Recognition of Coenzyme PQQ Synthesis Protein D by a Helical Minibinder

The target was coenzyme PQQ synthesis protein D from Lentisphaerota, or possibly one domain of it. The site lay where its N-terminal segment came together with a C-terminal helix and strand.

Target sequence: MPRHDDSRQSQPAAPVSRRDALRSIPAITPGVTYREDDDGHVLVQVPVPPRRGFLGFFQTAAGTRKVRLDSIGAFVIKQIDGRRCVADIVDAFASQYRSNRREAELCIADFLKSLTQRNIIVIGVR

The binder was a 64-residue, three-helix design that faced the site with helices 1 and 3 and its C-terminal residue.

Starting binder sequence: SEEERVEFLKYLYKMFISEIKANGSGAFHSPERAERIFELARERFGEEFARKVERLYEVLKELF

Folding the sequences together gives this model.
Amino acid sequence: MPRHDDSRQSQPAAPVSRRDALRSIPAITPGVTYREDDDGHVLVQVPVPPRRGFLGFFQTAAGTRKVRLDSIGAFVIKQIDGRRCVADIVDAFASQYRSNRREAELCIADFLKSLTQRNIIVIGVR
Amino acid sequence: SEEERVEFLKYLYKMFISEIKANGSGAFHSPERAERIFELARERFGEEFARKVERLYEVLKELF
């Protein structure tokens, strides 16, 4: 009998090191689009699905939410191709802006957190 | 179904980020809430999916 008992399957996930977290792969949330404007900024459009209101009394129409990114944010979001891990994006940022790796890492993590909170990206795990 | 899994994952991202944001960096003050989410994922989509959800939470907590 294979020994994959329920207690072992119920154990908490192993802790994730910082190095392993940086190997995760961000991707643009399905349905989200963006375009670059003439100033090198980016306009992101996030779909807002129709939904019932509070307590289910009404249904809202579908629409979009708009988020504007400056030139730095525009550079970063273009790096998010579903293939590059966070560490790769950090390297690209550090090279582009001539920042040290540690500064770049903190900036990228903070920016990706913001994008995730806004449903613009998802973080892929293996 | 895959569509149901995707919608569930979108919901989870919102809940996990809100949980991390409310508790601050490196803090996880509601392990009971996380456990309920993991159990719901297990019940609805199976053990393999639930393990991915648990790993996602750990990744987001460490990354953010």

All structures and effects on binding described here were computed predictions, best read as plausible estimates and not as measurements. Each mutant was made from, and compared with, the baseline, meaning the best design up to that point.

1. L12A was predicted to be a large gain for binding. Neither leucine nor alanine at this helix 1 position kept a steady contact with the target, so the contacts did not explain the result. Alanine is small and favors helices, and it may have helped the binder's own fold. The mutant became the baseline.

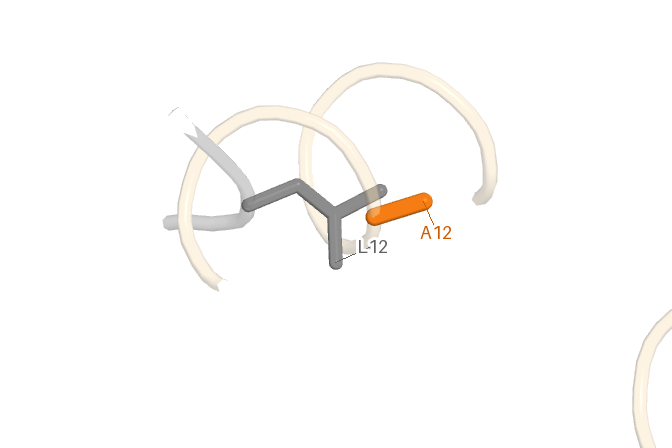
Close-up of L12A, with no target residue near enough to draw; in the close-ups, old side chains are gray, new ones orange and target residues blue. Here and below, any dashes link polar atoms that lie close in one sampled model; the description keeps to bonds found in a majority of the models.

2. When the binder carried K10E and Y13N, its predicted affinity rose. In helix 1, E10 reached target P30 and V122, where lysine had made no lasting contact. N13 gave up the tyrosine's contact with target T116 but still met V122 and hydrogen-bonded to the I123 backbone, a role well suited to a side-chain amide. Binder K14, K52 and L56 also gained contacts, while L63 lost target I123. Neither swap could be credited alone, and both were carried forward.

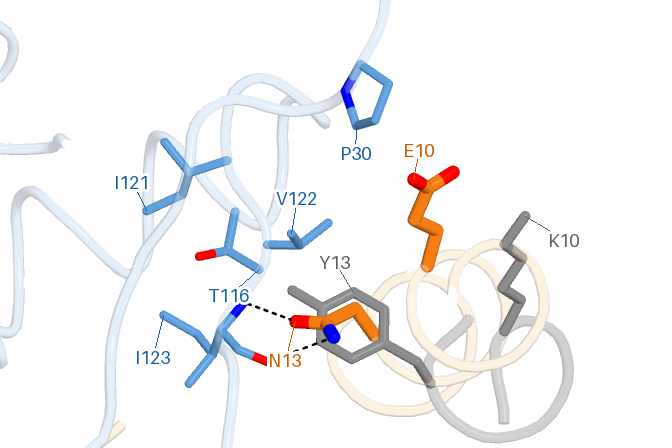
Close-up of Y13N and K10E with target P30, T116, V122 and I123.

3. Assessed with N13E and F64S, the binder fell far below the baseline in predicted binding. The model could no longer place it reliably on the target. The terminal F64 had lain against target A109, L112, K113, T116 and I123, a surface that serine is too small and polar to cover. Glutamate, unlike asparagine, cannot normally donate a hydrogen bond to a backbone. Either change could have been responsible, and both were discarded.

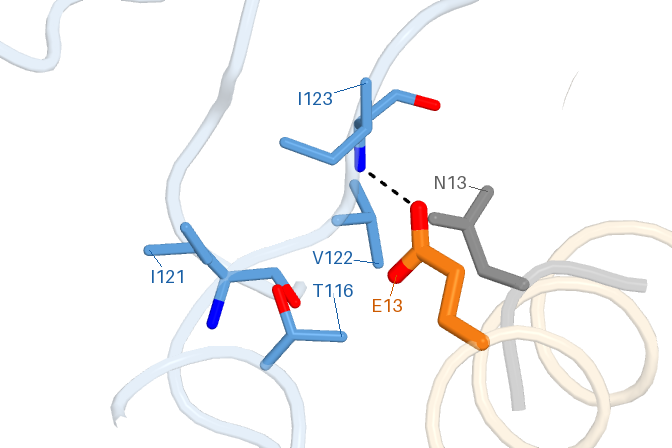
Close-up of N13E with target T116, I121, V122 and I123.

4. As far as predicted binding went, L63Y with F64V was strongly detrimental. The binder shifted, and Y63, at the end of helix 3, took over much of the target surface that F64 had covered, including L112, K113, T116 and I123. V64 was left with a backbone hydrogen bond to target Q117. New polar contacts formed, but binder E10 and K14 lost their partners. Moving the aromatic ring one position earlier apparently pulled helix 1 out of register, and the mutant was dropped.

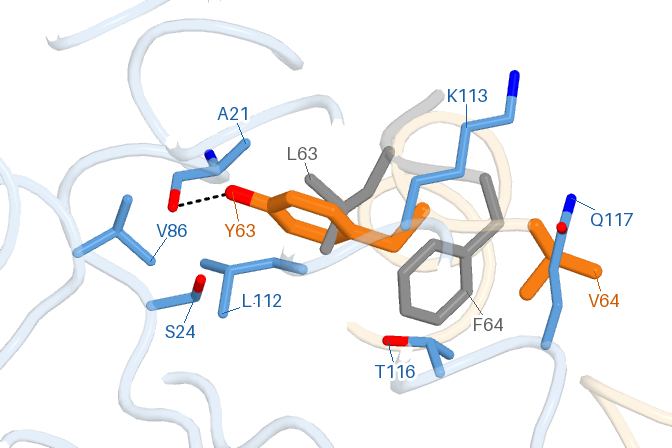
Close-up of L63Y and F64V with target A21, L112, K113, T116 and Q117, the old binder laid onto the new pose.

5. With E10K, I17L, S25K and R55H in place, the baseline remained by far the better predicted binder. K10 met target T29 instead of P30 and V122. L17 kept the isoleucine's contacts with target T116 and Q117 and added K113, which loop residue 25 had brushed as serine but no longer did as lysine. H55, in helix 3, lost the arginine's hydrogen bond to the target R126 backbone, and binder V59 parted from target V125. The cost could not be assigned to one swap, and none was kept.

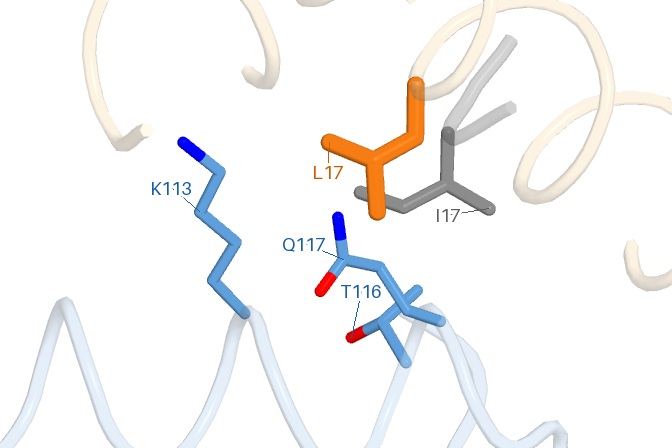
Close-up of I17L with target K113, T116 and Q117.

6. E54Q was predicted to be binding-neutral. In helix 3, the glutamate had hydrogen-bonded to the backbone of target A13, whereas glutamine only grazed Q11 and A13. A bond to an exposed loop competes with water, which may be why it counted for little. The baseline kept E54.

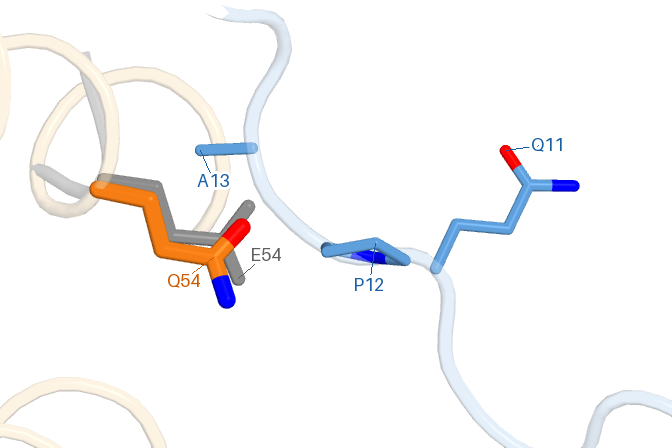
Close-up of E54Q with target Q11, P12 and A13.

7. Once the binder carried K14R, M15K, S18A and K21V, its expected affinity went up. All four lay in helix 1. R14 rested against target N119 as lysine had, and positions 15 and 18 had no steady partner before or after. V21 settled against target Q117, which the long, flexible lysine had only skimmed. That closer nonpolar fit, or the helix-favoring A18, may have helped, but no swap was isolated. The four entered the baseline together.

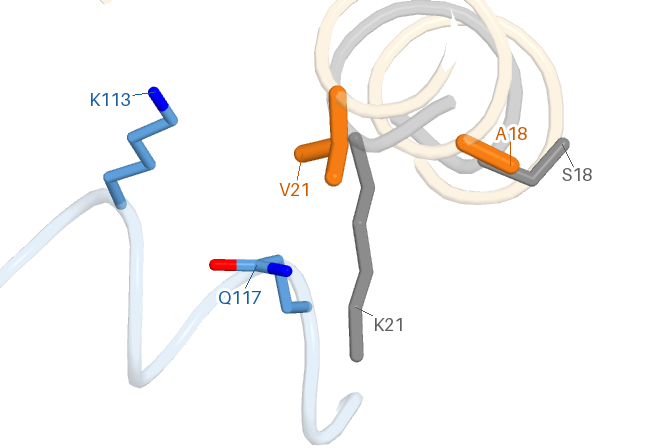
Close-up of K21V and S18A with target K113 and Q117.

8. Tested with R55Q and L56Y, the binder badly underperformed the baseline in the prediction. No dependable binding arrangement emerged. These helix 3 neighbors had held the target's C-terminal end, R55 by a hydrogen bond to the R126 backbone and L56 by nonpolar contact with I123 and V125. Glutamine may have been too short for the first task, or tyrosine too bulky for the second. Neither was retained.

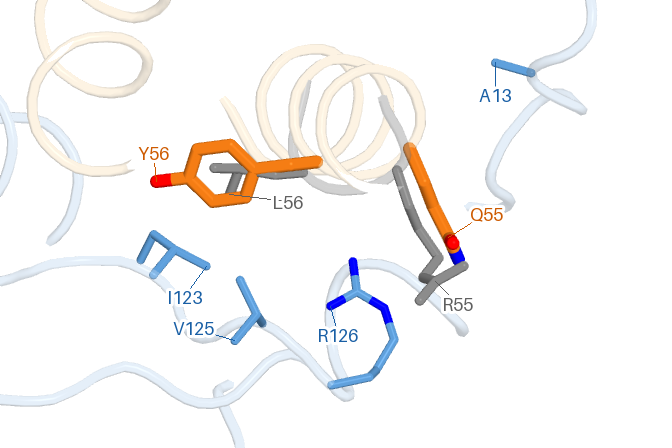
Close-up of L56Y and R55Q with target A13, I123, V125 and R126.

9. For binding the target, L60E was computed to be highly detrimental. The helix 3 leucine had leaned on target I123, and with glutamate the model found no convincing complex. A carboxylate pressed against a hydrocarbon side chain gives up water without gaining a partner, which was the likely cause. Since this swap was made alone, the loss belonged to position 60, and leucine stayed.

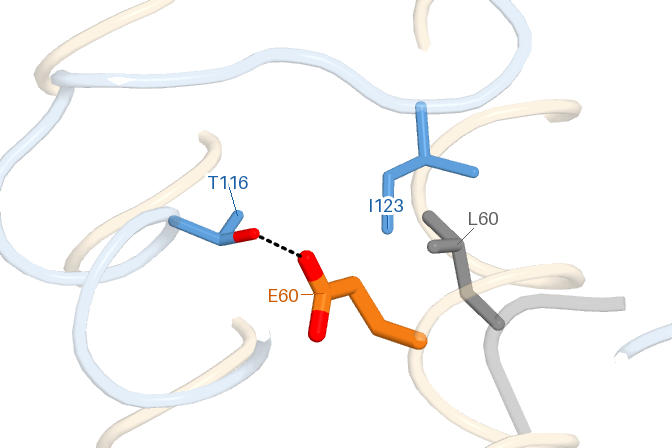
Close-up of L60E with target T116 and I123.

10. After N13I, E47L, R51N and R55D, the baseline was predicted to be much the better binder. The mutant's position on the target became uncertain. In helix 3, E47 had only brushed target S10, and R51 had lacked a steady partner. The likelier causes were I13, whose side chain cannot hydrogen-bond to the target I123 backbone, and D55, which reversed the charge and shortened the reach of the residue that had held target R126. All four were set aside.

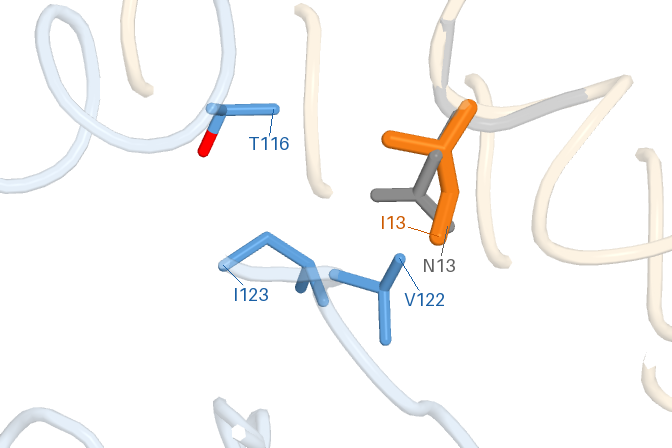
Close-up of N13I with target T116, V122 and I123, the mutant laid onto the earlier design's pose.

11. V59P was a large predicted loss for binding. The valine had sat among target V16, A21 and V125, bridging the two ends of the target chain, and the mutant could not be docked with any certainty. Proline lacks the backbone NH that a helix needs, so it probably distorted helix 3 as well as changing this nonpolar contact. Valine was retained.

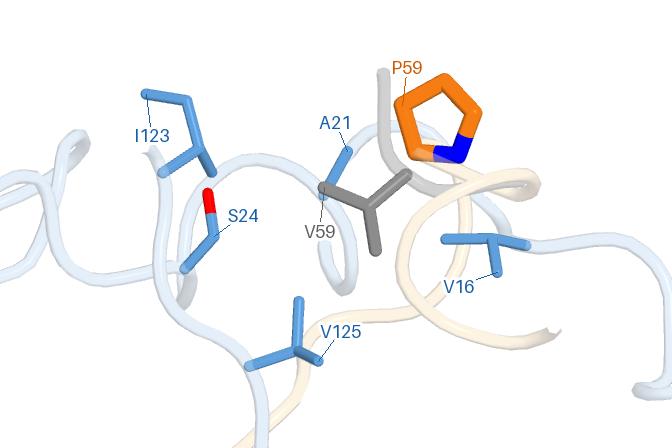
Close-up of V59P with target V16, A21, I123 and V125, the mutant laid onto the earlier design's pose.

12. When the binder carried E10Y and I17G, its modelled affinity fell sharply. Neither new residue held the target, so the contacts of position 10 with target P30 and V122 and of position 17 with T116 and Q117 disappeared. The binder moved, forming new contacts through V21 and G24 but losing those of N13 and R14. Glycine removes a side chain and loosens a helix, which made I17G a plausible cause, although this pair could not establish it. The baseline was unchanged.

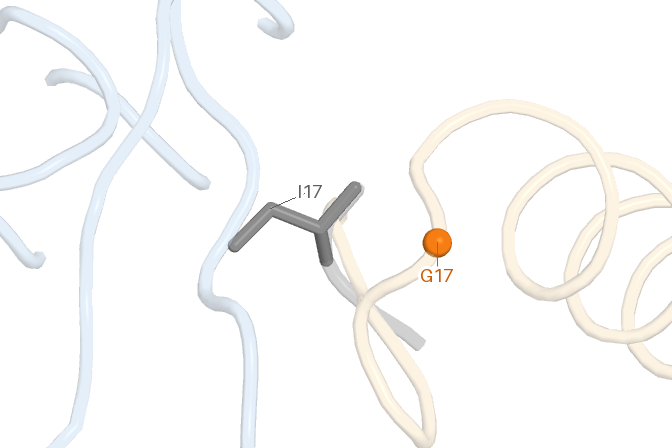
Close-up of I17G, the old binder laid onto the new pose, with no target residue near enough to draw.

13. Assessed with R51Q, the binder was predicted to perform like the baseline. Neither residue at this helix 3 position engaged the target steadily, so the positive charge appeared dispensable. The swap was not adopted.

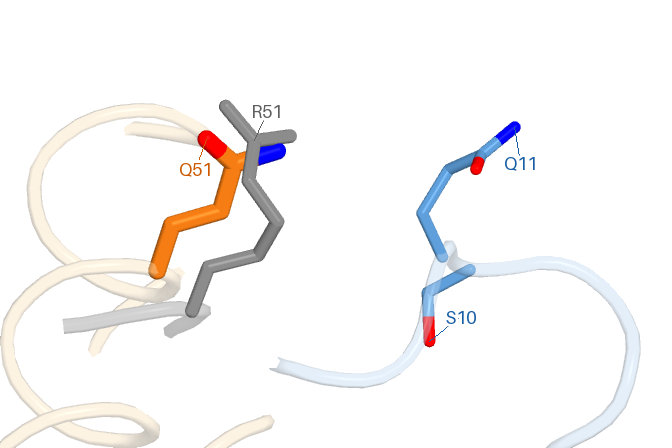
Close-up of R51Q with target S10 and Q11.

14. As far as computed binding went, E47Q was neutral. The glutamate's glancing contact with target S10 vanished at no evident cost, suggesting that this part of helix 3 lay outside the working interface. E47 remained.

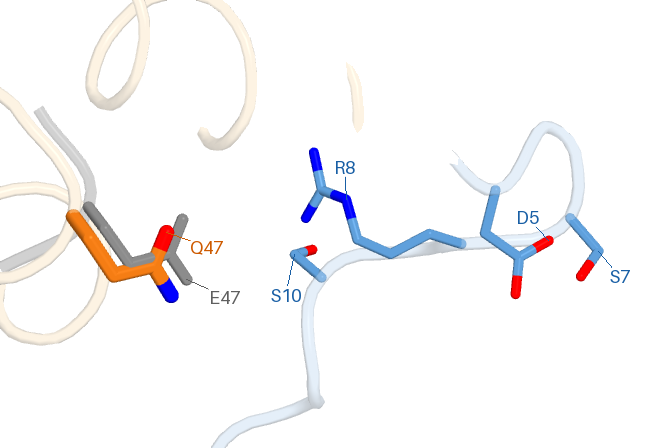
Close-up of E47Q with target D5, S7, R8 and S10.

15. With E10D, R42K, R51T and L56F, the baseline stayed far ahead as a predicted binder. The shorter D10 lost target P30 and scarcely reached V122, while positions 42, in helix 2, and 51 remained without partners. F56 kept target I123 and V125 and added G124, yet binder N13 lost target V122, V59 lost V125, and R55 lost its hydrogen bond. The ring may have wedged the surfaces apart, though the other swaps could have contributed. None was carried forward.

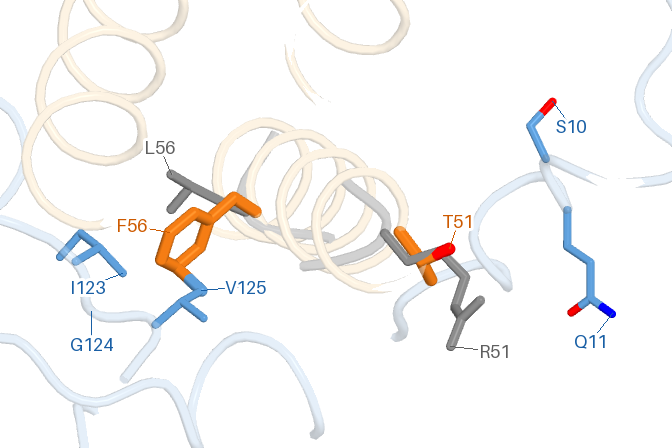
Close-up of L56F and R51T with target S10, Q11, I123, G124 and V125.

16. V21I, E54D, R55H and E62K together were a predicted loss for binding. I21 still met target Q117, and D54 withdrew from the target loop around A13. Near the end of helix 3, K62 preserved the glutamate's contacts with target S17, R18 and A21 and added V16. H55 touched target V125 but did not replace the hydrogen bond to R126, making it a reasonable but unproven suspect. The mutant was dropped.

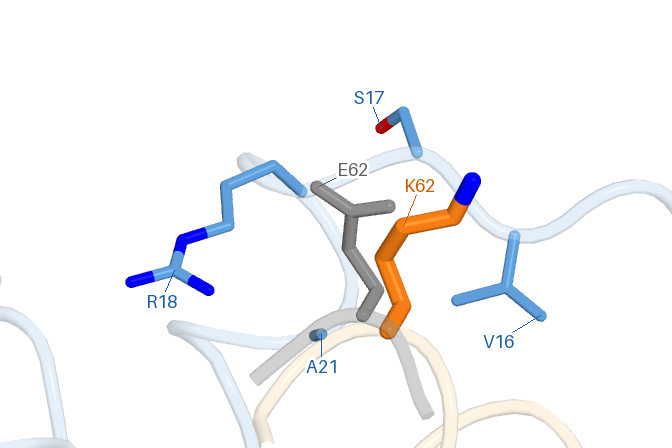
Close-up of E62K with target V16, S17, R18 and A21.

17. When the binder carried E10Y alone, its predicted affinity held steady. Tyrosine lay against target P30 and V122 just as glutamate had, so this nonpolar patch evidently did not require a negative charge. The result also pointed to I17G as the main cause of the loss in mutant 12. The baseline kept E10.

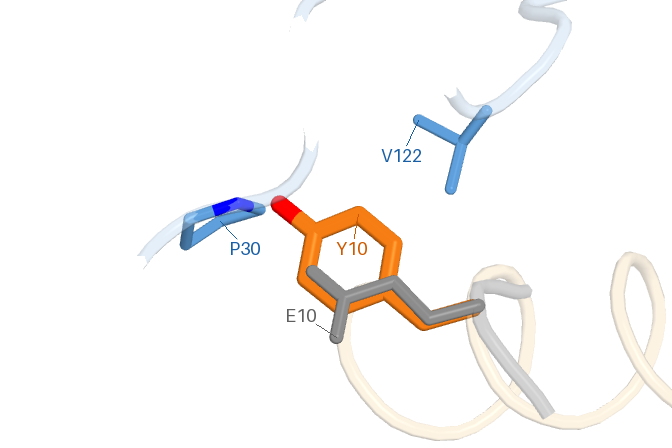
Close-up of E10Y with target P30 and V122.

18. Evaluated with E43Q and L63V, the binder lagged far behind the baseline in predicted binding. Position 43, in helix 2, had no target contact in either form. V63 kept the backbone hydrogen bond to target R18 but touched A21 instead of V86. Valine is shorter than leucine and less comfortable in a helix, so this swap was the more probable cause. Both were rejected.

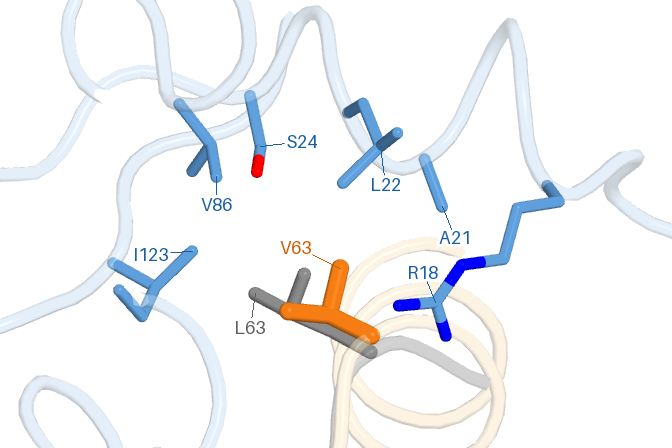
Close-up of L63V with target R18, A21, V86 and I123.

19. For predicted binding, R14Q with E62R was neutral. Q14 stayed against target N119 and added a hydrogen bond to it, while binder F64 lost target T116. R62 retained the glutamate's contacts, including the backbone hydrogen bond to target R18, and also reached V16. A main-chain bond can survive a charge reversal, which may explain the tolerance. Neither swap was adopted.

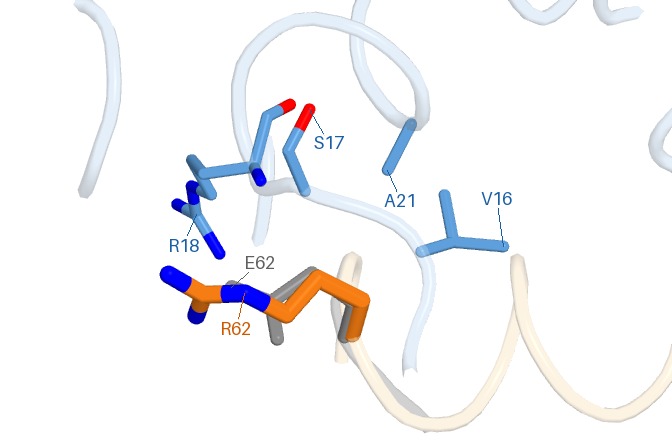
Close-up of E62R with target V16, S17, R18 and A21.

The best design overall was mutant 7, which combined K10E, L12A, Y13N, K14R, M15K, S18A and K21V. It was predicted to bind far better than the starting design, through a confidently modelled interface.

Final binder sequence: SEEERVEFLEYANRKFIAEIVANGSGAFHSPERAERIFELARERFGEEFARKVERLYEVLKELF

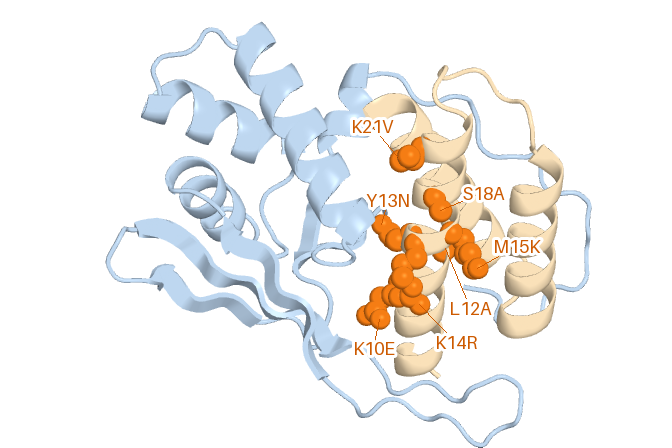
The final complex, with the target in pale blue, the binder in pale orange and the side chains that differ from the start as orange spheres.

The predictions favored a closely fitted nonpolar surface at the binder's C-terminal end: L56, V59 and L60 against target I123, V125 and V16, L63 reaching target V86, and the F64 ring spanning target A109, L112, K113, T116 and I123. On helix 1 they favored I17 and V21 against target T116 and Q117, a side chain at position 10 long enough to cover target P30 and V122, and alanine over leucine at the noncontacting position 12. The preferred polar anchors were binder N13 and R55, hydrogen-bonded to the backbones of target I123 and R126, although neither was tested alone.

Binder positions 47, 51 and 54 tolerated glutamine, and positions 14 and 62 accepted a joint change of charge. The clearest things to avoid were a negative charge at position 60, proline at 59 and, by inference, glycine at 17. Combined swaps also argued against aromatic rings at 56 or 63, smaller residues at 63 or 64, and replacing R55. New contacts did not by themselves improve predicted binding, and the favored designs kept both helices seated on the target at once.